Client: My target is a cyclophilin-like domain-containing protein from Bacillaceae, possibly just one domain: MENVKIKLTFNTEEVIVNMYDNSASRDFLAQLPLTVTLEDYIEKEKISILGEKLSVDTVTAESQSQRGDFAYYSPWGNIAIFYEGLADSTSDLIILGEIETGKETYESIQADFTVHILALF

The starting minibinder is: MNEFARRLLAEAERRSPEVRRLVEIALADLRRRGLLDLPEASRREAIAFFRSPKKIRIARKAFRNDGFSDEEFERAVRTARELAERLAQ

The two are predicted to dock like this:
């Protein structure tokens, strides 16, 4: 599953994410296509709770998140796209990929918004 | 994890699986924010969690995905809020 990309579309905007290859990212890709509502959380990230948990069996913890990270937070079972980095990372935060293009499109949206997520081959 | 968080989780576990799970969700929020090393902040923010309409709505979704009903969620929220407030005093 090398260099797999996904596309998030909302309104007339597109966000392209380069997916890493780990157990969680493979599980997420297997759930696509998805339509989810992203919600702002603490003015640092947009999140959506997934209907199915991802496997995190062999995950390496990240020490911090960065703007543009596409991640999964196992204690809540949510995906997240960061527009402000969080300082701390634990074994609970899994980086699934990094946003390649479109980082600016969602950072100013305050309201909840619907996103369609598709794998790109 | 500080003593408040430890006691809260232990009390929740004694009550029911649903109360335990809801407390776990709240403590996970505190952990990702770096608050579990700060006892006073943990007490304050745990109580605030159960009073935040947005965080409750998010928690409900996670709770539902774990197989609990909305009725179980409502009861668990009331119980968890009471526990957090009692243990913070």
């Amino acid at each position: 599953m090398e260099n797999v990309k996904i596309k998030l579309t909302f309104n007339t905007e597109e966000v392209i994410v380069n997916m890493y290859d780990n157990s969680a990212s493979r599980d997420f890709l297997a759930q696509l296509p998805l339509t989810v509502t992203l919600e702002d959380y603490i003015e640092k990230e947009k999140i959506s709770i997934l209907g199915e948990k991802l496997s995190v069996d062999t995950v390496t913890a990240e020490s911090q998140s960065q703007r543009g990270d596409f991640a999964y937070y196992s204690p809540w079972g949510n995906i997240a796209i960061f527009y402000e980095g969080l300082a701390d990372s634990t074994s609970d935060l899994i980086i699934l990929g990094e946003i390649e293009t479109g980082k600016e499109t969602y950072e100013s949206i305050q309201a909840d918004f619907t996103v369609h997520i598709l794998a790109l081959f | 994890m500080n003593e408040f968080a430890r006691r809260l989780l232990a009390e929740a576990e004694r009550r029911s699986p649903e109360v335990r799970r809801l407390v776990e969700i709240a403590l996970a929020d505190l952990r990702r924010r770096g608050l579990l090393d700060l006892p006073e902040a943990s007490r304050r923010e745990a109580i605030a969690f159960f009073r935040s309409p947005k965080k409750i709505r998010i928690a409900r979704k996670a709770f539902r995905n774990d197989g609990f009903s909305d009725e179980e969620f409502e009861r668990a929220v009331r119980t968890a809020r009471e526990l957090a407030e009692r243990l913070a005093q």

How does it sit?

Consultant: None of these binders has been made or assayed; structures and binding effects alike are predictions. Helices 2 and 4 form the interface. Binder Ile25, Asp29, Ile58 and Ala62 surround target Trp76, while binder Ala28 lies against target Tyr73 and Pro75. Salt bridges include binder Arg32 to target Glu45, and binder Arg57 and Lys61 to target Glu39.

Client: What happens on editing the binder's isoleucine 25 to leucine?

Consultant: This is expected to enhance affinity, and the mutant becomes the reference, the design that further edits build on and are compared with. Both residues touch target Trp76 and make a backbone hydrogen bond to it. Binder Phe49 now meets that ring as Asp29 and Ala62 leave it, so leucine's shape may allow better packing nearby.

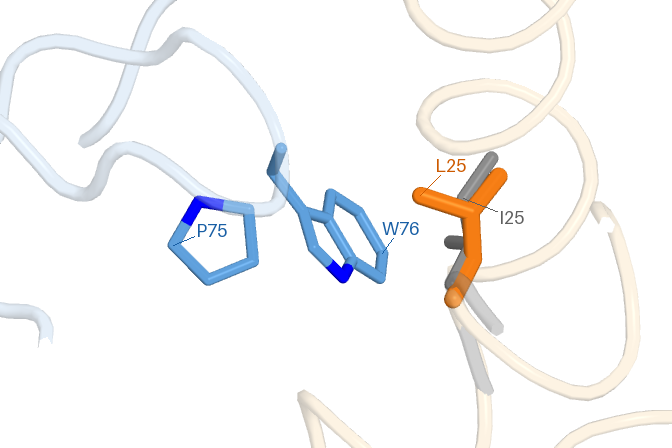
Isoleucine 25 to leucine beside target Pro75 and Trp76, with the old side chain gray, the new orange and target residues blue. Dashes in these pictures mark polar contacts in a single prediction; some don't hold up in repeat predictions, and the text doesn't count them.

Client: And arginine 21 to aspartate?

Consultant: Affinity is expected to fall sharply, so the reference stands. Arginine hydrogen-bonds to the backbone of target Pro75, despite the like charge of target Lys53 nearby. The shorter aspartate finds no lasting contact, and binder Arg31 also loses its salt bridge to target Asp92.

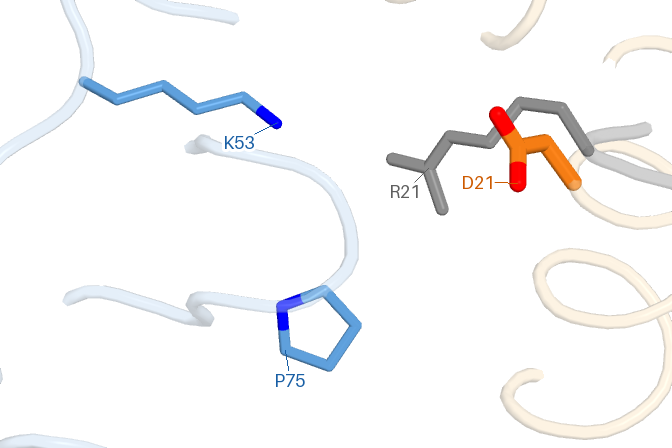
Arginine 21 to aspartate, with target Lys53 and Pro75.

Client: What about serine 42 to alanine with asparagine 65 to valine?

Consultant: The pair is expected to enhance affinity, and both carry forward. Neither new residue holds a target contact. The hydrogen bond to target Leu50's backbone passes from binder Asn65 to Arg64, and binder Asp29 and Ala62 return to target Trp76. Neither edit can be credited alone.

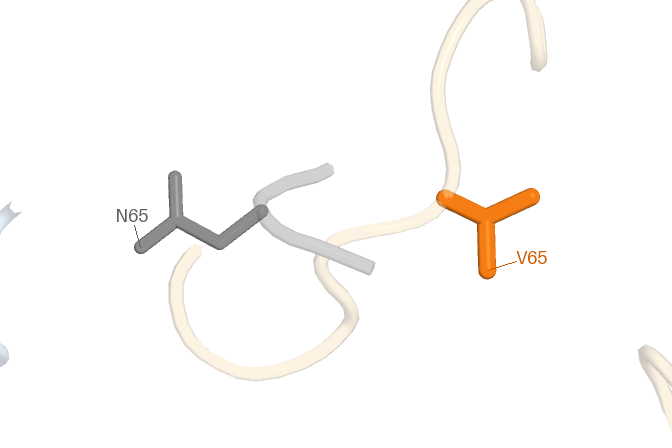
Asparagine 65 to valine, with the old binder overlaid on the new pose and no target residue near enough to draw.

Client: Arginine 21 to methionine, plus arginine 57 to methionine?

Consultant: Together they are expected to reduce affinity, and are dropped. Binder Met57 only grazes target Glu39, where arginine forms a salt bridge, and binder Met21 loses a faint contact with target Pro75. The missing charge pair is a plausible cause, though not an isolated one.

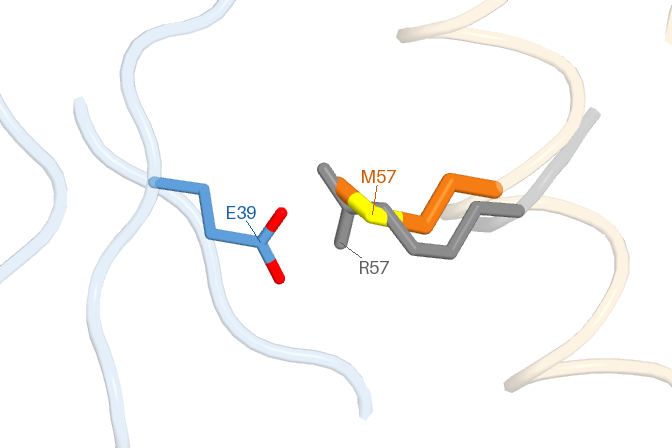
Arginine 57 to methionine, with target Glu39.

Client: How does leucine 25 to glutamine fare?

Consultant: It is expected to reduce affinity greatly. Glutamine still touches target Trp76 but lacks the backbone hydrogen bond, and binder Phe49 and Ala62 leave the ring. A polar amide probably suits this nonpolar cluster poorly.

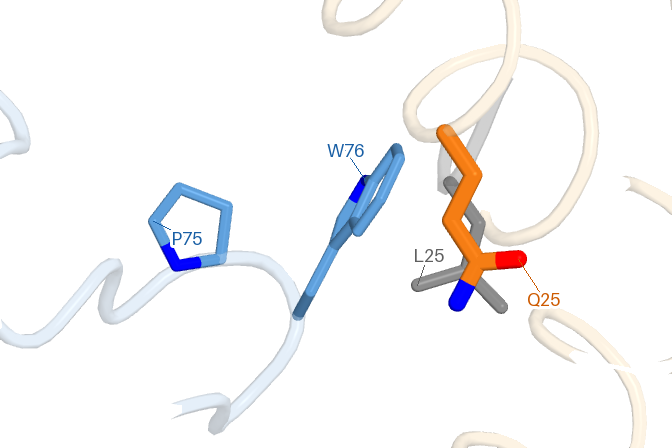
Leucine 25 to glutamine, near target Pro75 and Trp76.

Client: Aspartate 29 to phenylalanine, with phenylalanine 49 to leucine?

Consultant: Reduced affinity is expected. Binder Phe29 rests against target Tyr41 and Ile42, but cannot make aspartate's hydrogen bond to that tyrosine. Both edited positions also lose contact with target Trp76, so either could be responsible.

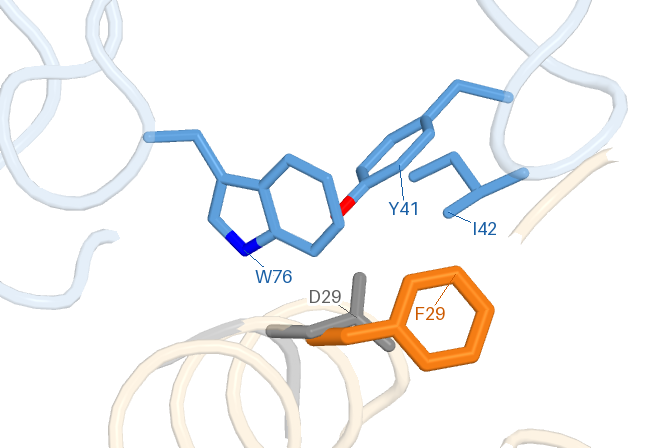
Aspartate 29 to phenylalanine, with target Tyr41, Ile42 and Trp76.

Client: What does proline 39 to leucine do?

Consultant: It is expected to leave affinity about the same, so the reference stays. Neither residue at this helix 3 position engages the target, and the contact shifts elsewhere apparently add up to little.

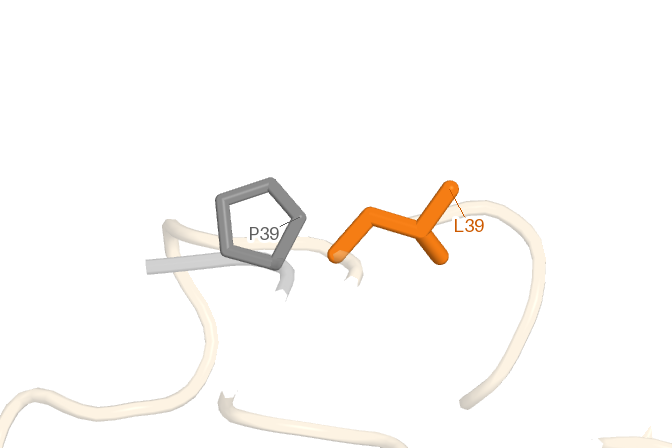
Proline 39 to leucine, with no target residue close enough to show.

Client: And arginine 21 to tyrosine?

Consultant: That edit is expected to reduce affinity. A glancing contact with target Pro75 gives way to one with target Lys53, which explains little. The cost may be indirect, since binder Asp29 and Ala62 come away from target Trp76.

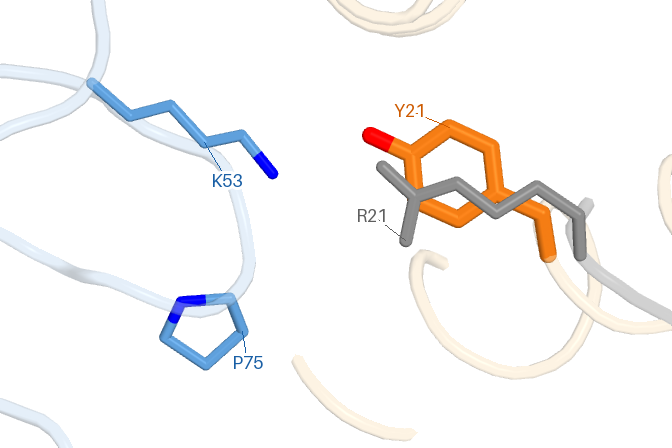
Arginine 21 to tyrosine, beside target Lys53 and Pro75.

Client: What about alanine 62 to isoleucine?

Consultant: Enhanced affinity is expected, making this mutant the reference. Alanine touches only target Trp76, whereas isoleucine also reaches target Ile49. The larger hydrophobic side chain probably fills space between them.

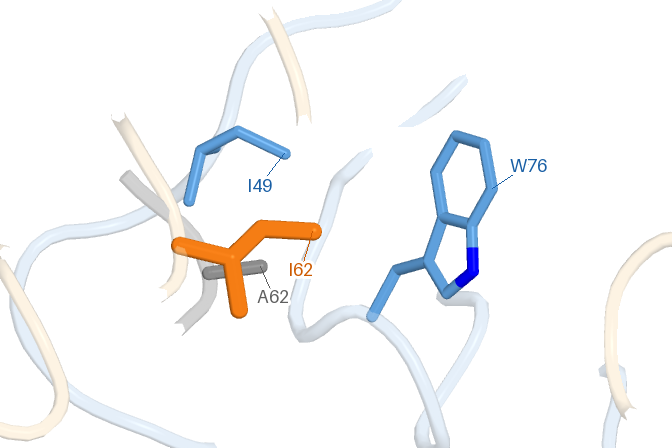
Alanine 62 to isoleucine, with target Ile49 and Trp76.

Client: Arginine 32 to tyrosine, together with valine 65 to leucine?

Consultant: These are expected to reduce affinity. Binder Tyr32 touches more of the target, but offers target Glu45 a hydrogen bond in place of a salt bridge. Binder Leu65 meets target Gly51 just as valine does. Charge at 32 may matter more than added packing, although the edits are not separated.

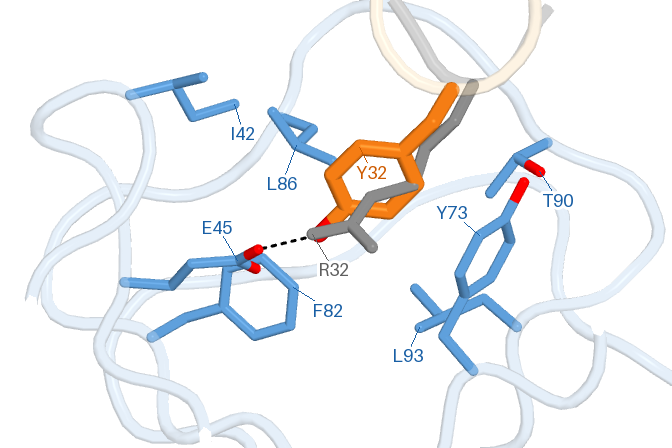
Arginine 32 to tyrosine, among target residues including Ile42, Glu45, Tyr73 and Leu86.

Client: Isoleucine 62 to lysine?

Consultant: A large reduction in affinity is expected. Lysine still lies against target Ile49 and Trp76, but presumably pays for bringing a charge into nonpolar surroundings. Binder Asp66 also loses its salt bridge to target Lys53.

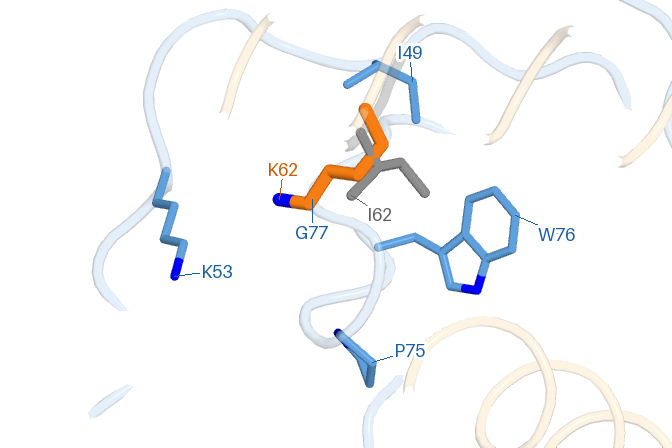
Isoleucine 62 to lysine, with target Ile49, Lys53, Pro75, Trp76 and Gly77.

Client: How about proline 39 to leucine with lysine 55 to asparagine?

Consultant: This combination is expected to enhance affinity, and both edits enter the reference. Binder Asn55 hydrogen-bonds to target Tyr41, which lysine only leans against. Binder Leu39 still has no target contact and makes little difference alone in an earlier reference, so the asparagine is the likelier contributor.

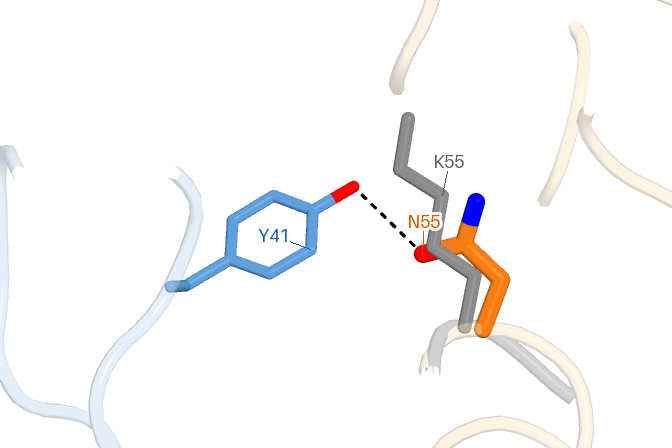
Lysine 55 to asparagine, beside target Tyr41.

Client: Leucine 25 to phenylalanine, plus arginine 33 to lysine?

Consultant: They are expected to reduce affinity substantially. Binder Lys33 keeps arginine's contact with target Ile42. Binder Phe25 touches target Trp76 without the backbone hydrogen bond, and binder Ala28 loses its hold on target Tyr73 and Pro75. The bulky ring may displace helix 2, though the pair leaves that uncertain.

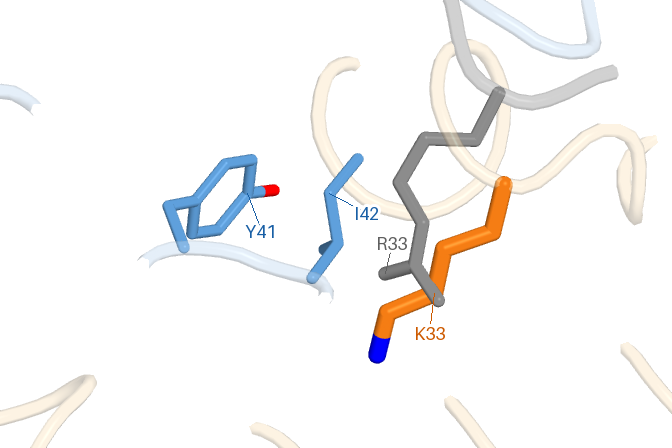
Arginine 33 to lysine, with target Tyr41 and Ile42.

Client: And arginine 32 to glutamate with phenylalanine 49 to isoleucine?

Consultant: Expected affinity drops steeply. Binder Glu32 gains a hydrogen bond to target Ser89, but faces target Glu45 with a like charge instead of a salt bridge. Binder position 49 also loses target Trp76. Repulsion and lost aromatic packing could both contribute.

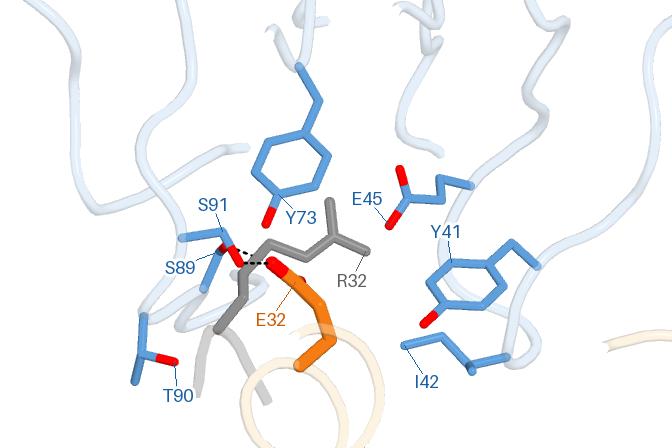
Arginine 32 to glutamate, among target residues including Tyr41, Glu45, Tyr73 and Ser89.

Client: What of phenylalanine 49 to tyrosine with isoleucine 58 to serine?

Consultant: This mutant is expected to have much lower affinity. Binder Ile58 spans target Tyr41 and Trp76, whereas the small, polar serine merely brushes target Glu39 and Ile49. Binder Tyr49 does not keep phenylalanine's contact with target Trp76 either, so together the edits appear to strip the hydrophobic center.

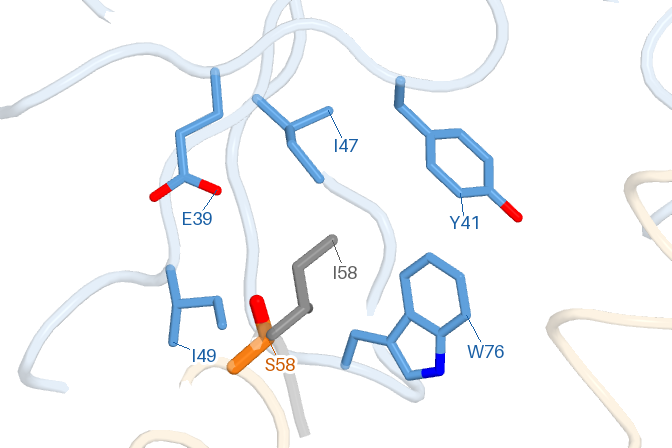
Isoleucine 58 to serine, with target Glu39, Tyr41, Ile47, Ile49 and Trp76.

Client: Alanine 28 to isoleucine?

Consultant: It is expected to reduce affinity severely. Isoleucine touches target Tyr73 and Trp76, but gives up alanine's backbone hydrogen bond to that tyrosine and its contact with target Pro75. Binder Leu25 loses its backbone hydrogen bond too. A small residue here probably lets helix 2 approach closely.

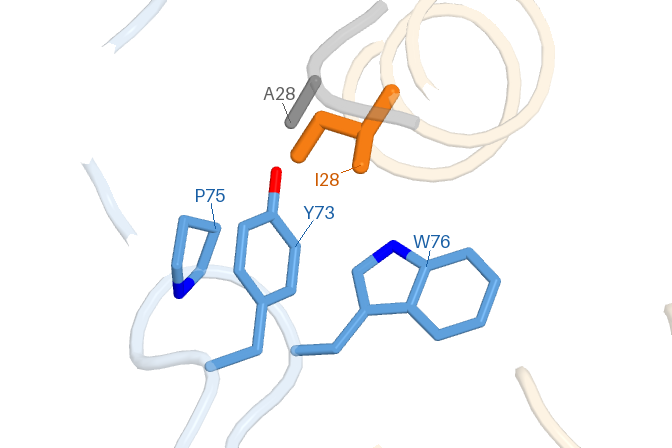
Alanine 28 to isoleucine, near target Tyr73, Pro75 and Trp76.

Client: Arginine 31 to lysine, with lysine 54 to glutamate?

Consultant: Affinity is expected to be essentially unchanged, and neither edit is kept. Binder position 31 loses a backbone hydrogen bond to target Ser89. Binder Glu54 forfeits the salt bridge to target Glu39 and sits near the like-charged target Asp40, but touches target Tyr41 and hydrogen-bonds to target Ile42's backbone. Gains and losses may cancel.

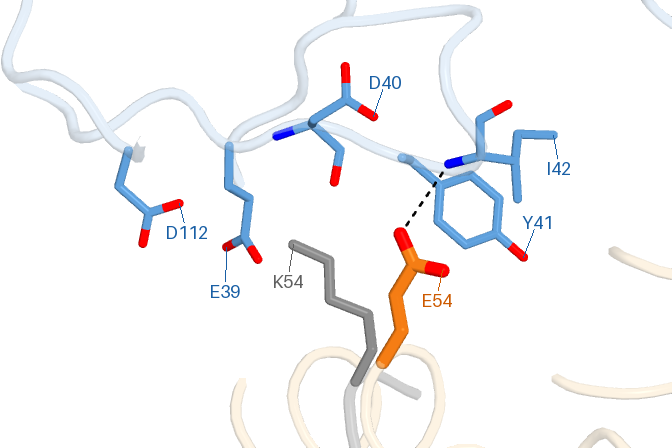
Lysine 54 to glutamate, with target Glu39, Asp40, Tyr41, Ile42 and Asp112.

Client: And leucine 25 to isoleucine with leucine 38 to aspartate?

Consultant: The two are expected to reduce affinity. Binder position 25 keeps its contacts with target Trp76, and binder loop position 38 has none before or after, so contacts do not explain the result. It does agree with the earlier preference for leucine at 25.

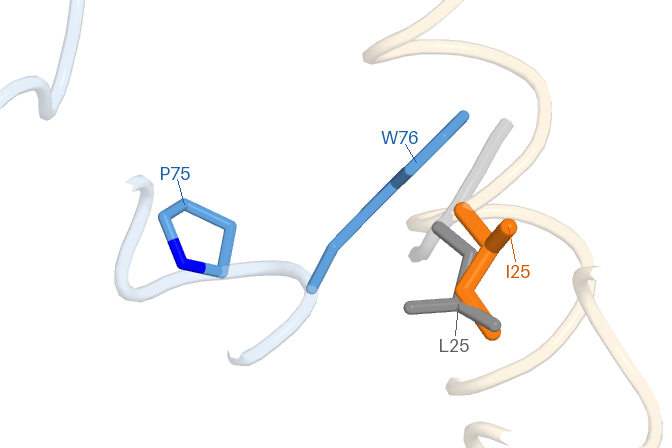
Leucine 25 to isoleucine, beside target Pro75 and Trp76.

Client: Which design comes out best overall?

Consultant: The current reference: MNEFARRLLAEAERRSPEVRRLVELALADLRRRGLLDLLEAARREAIAFFRSPKNIRIARKIFRVDGFSDEEFERAVRTARELAERLAQ

It carries Leu25, Leu39, Ala42, Asn55, Ile62 and Val65. Its interface is confidently modelled, and its affinity is expected to be greatly enhanced over the start.

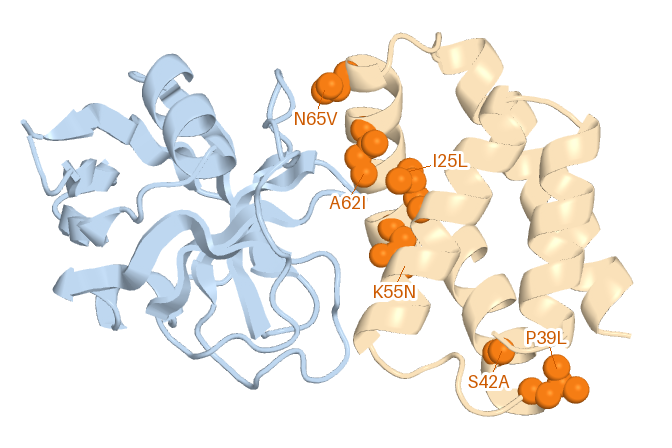
The final complex, with the target pale blue, the binder pale orange and side chains that differ from the start as orange spheres.

Client: So what does this target want from a binder?

Consultant: The predictions favor a hydrophobic cradle for target Trp76, built from binder Leu25, Phe49, Ile58 and Ile62, with a small Ala28 letting helix 2 sit close. Around it, they favor hydrogen bonds from binder Asp29 and Asn55 to target Tyr41, and positive binder side chains at 32 and 57 facing target Glu45 and Glu39, though evidence for several of these positions comes from paired edits. Binder Arg21 outperforms every replacement tried, while positions 31, 39 and 54 appear more tolerant. The predictions disfavor polar or charged side chains in the cradle, bulk at 28 and probably an aromatic ring at 25, and acidic residues at 21 and probably 32.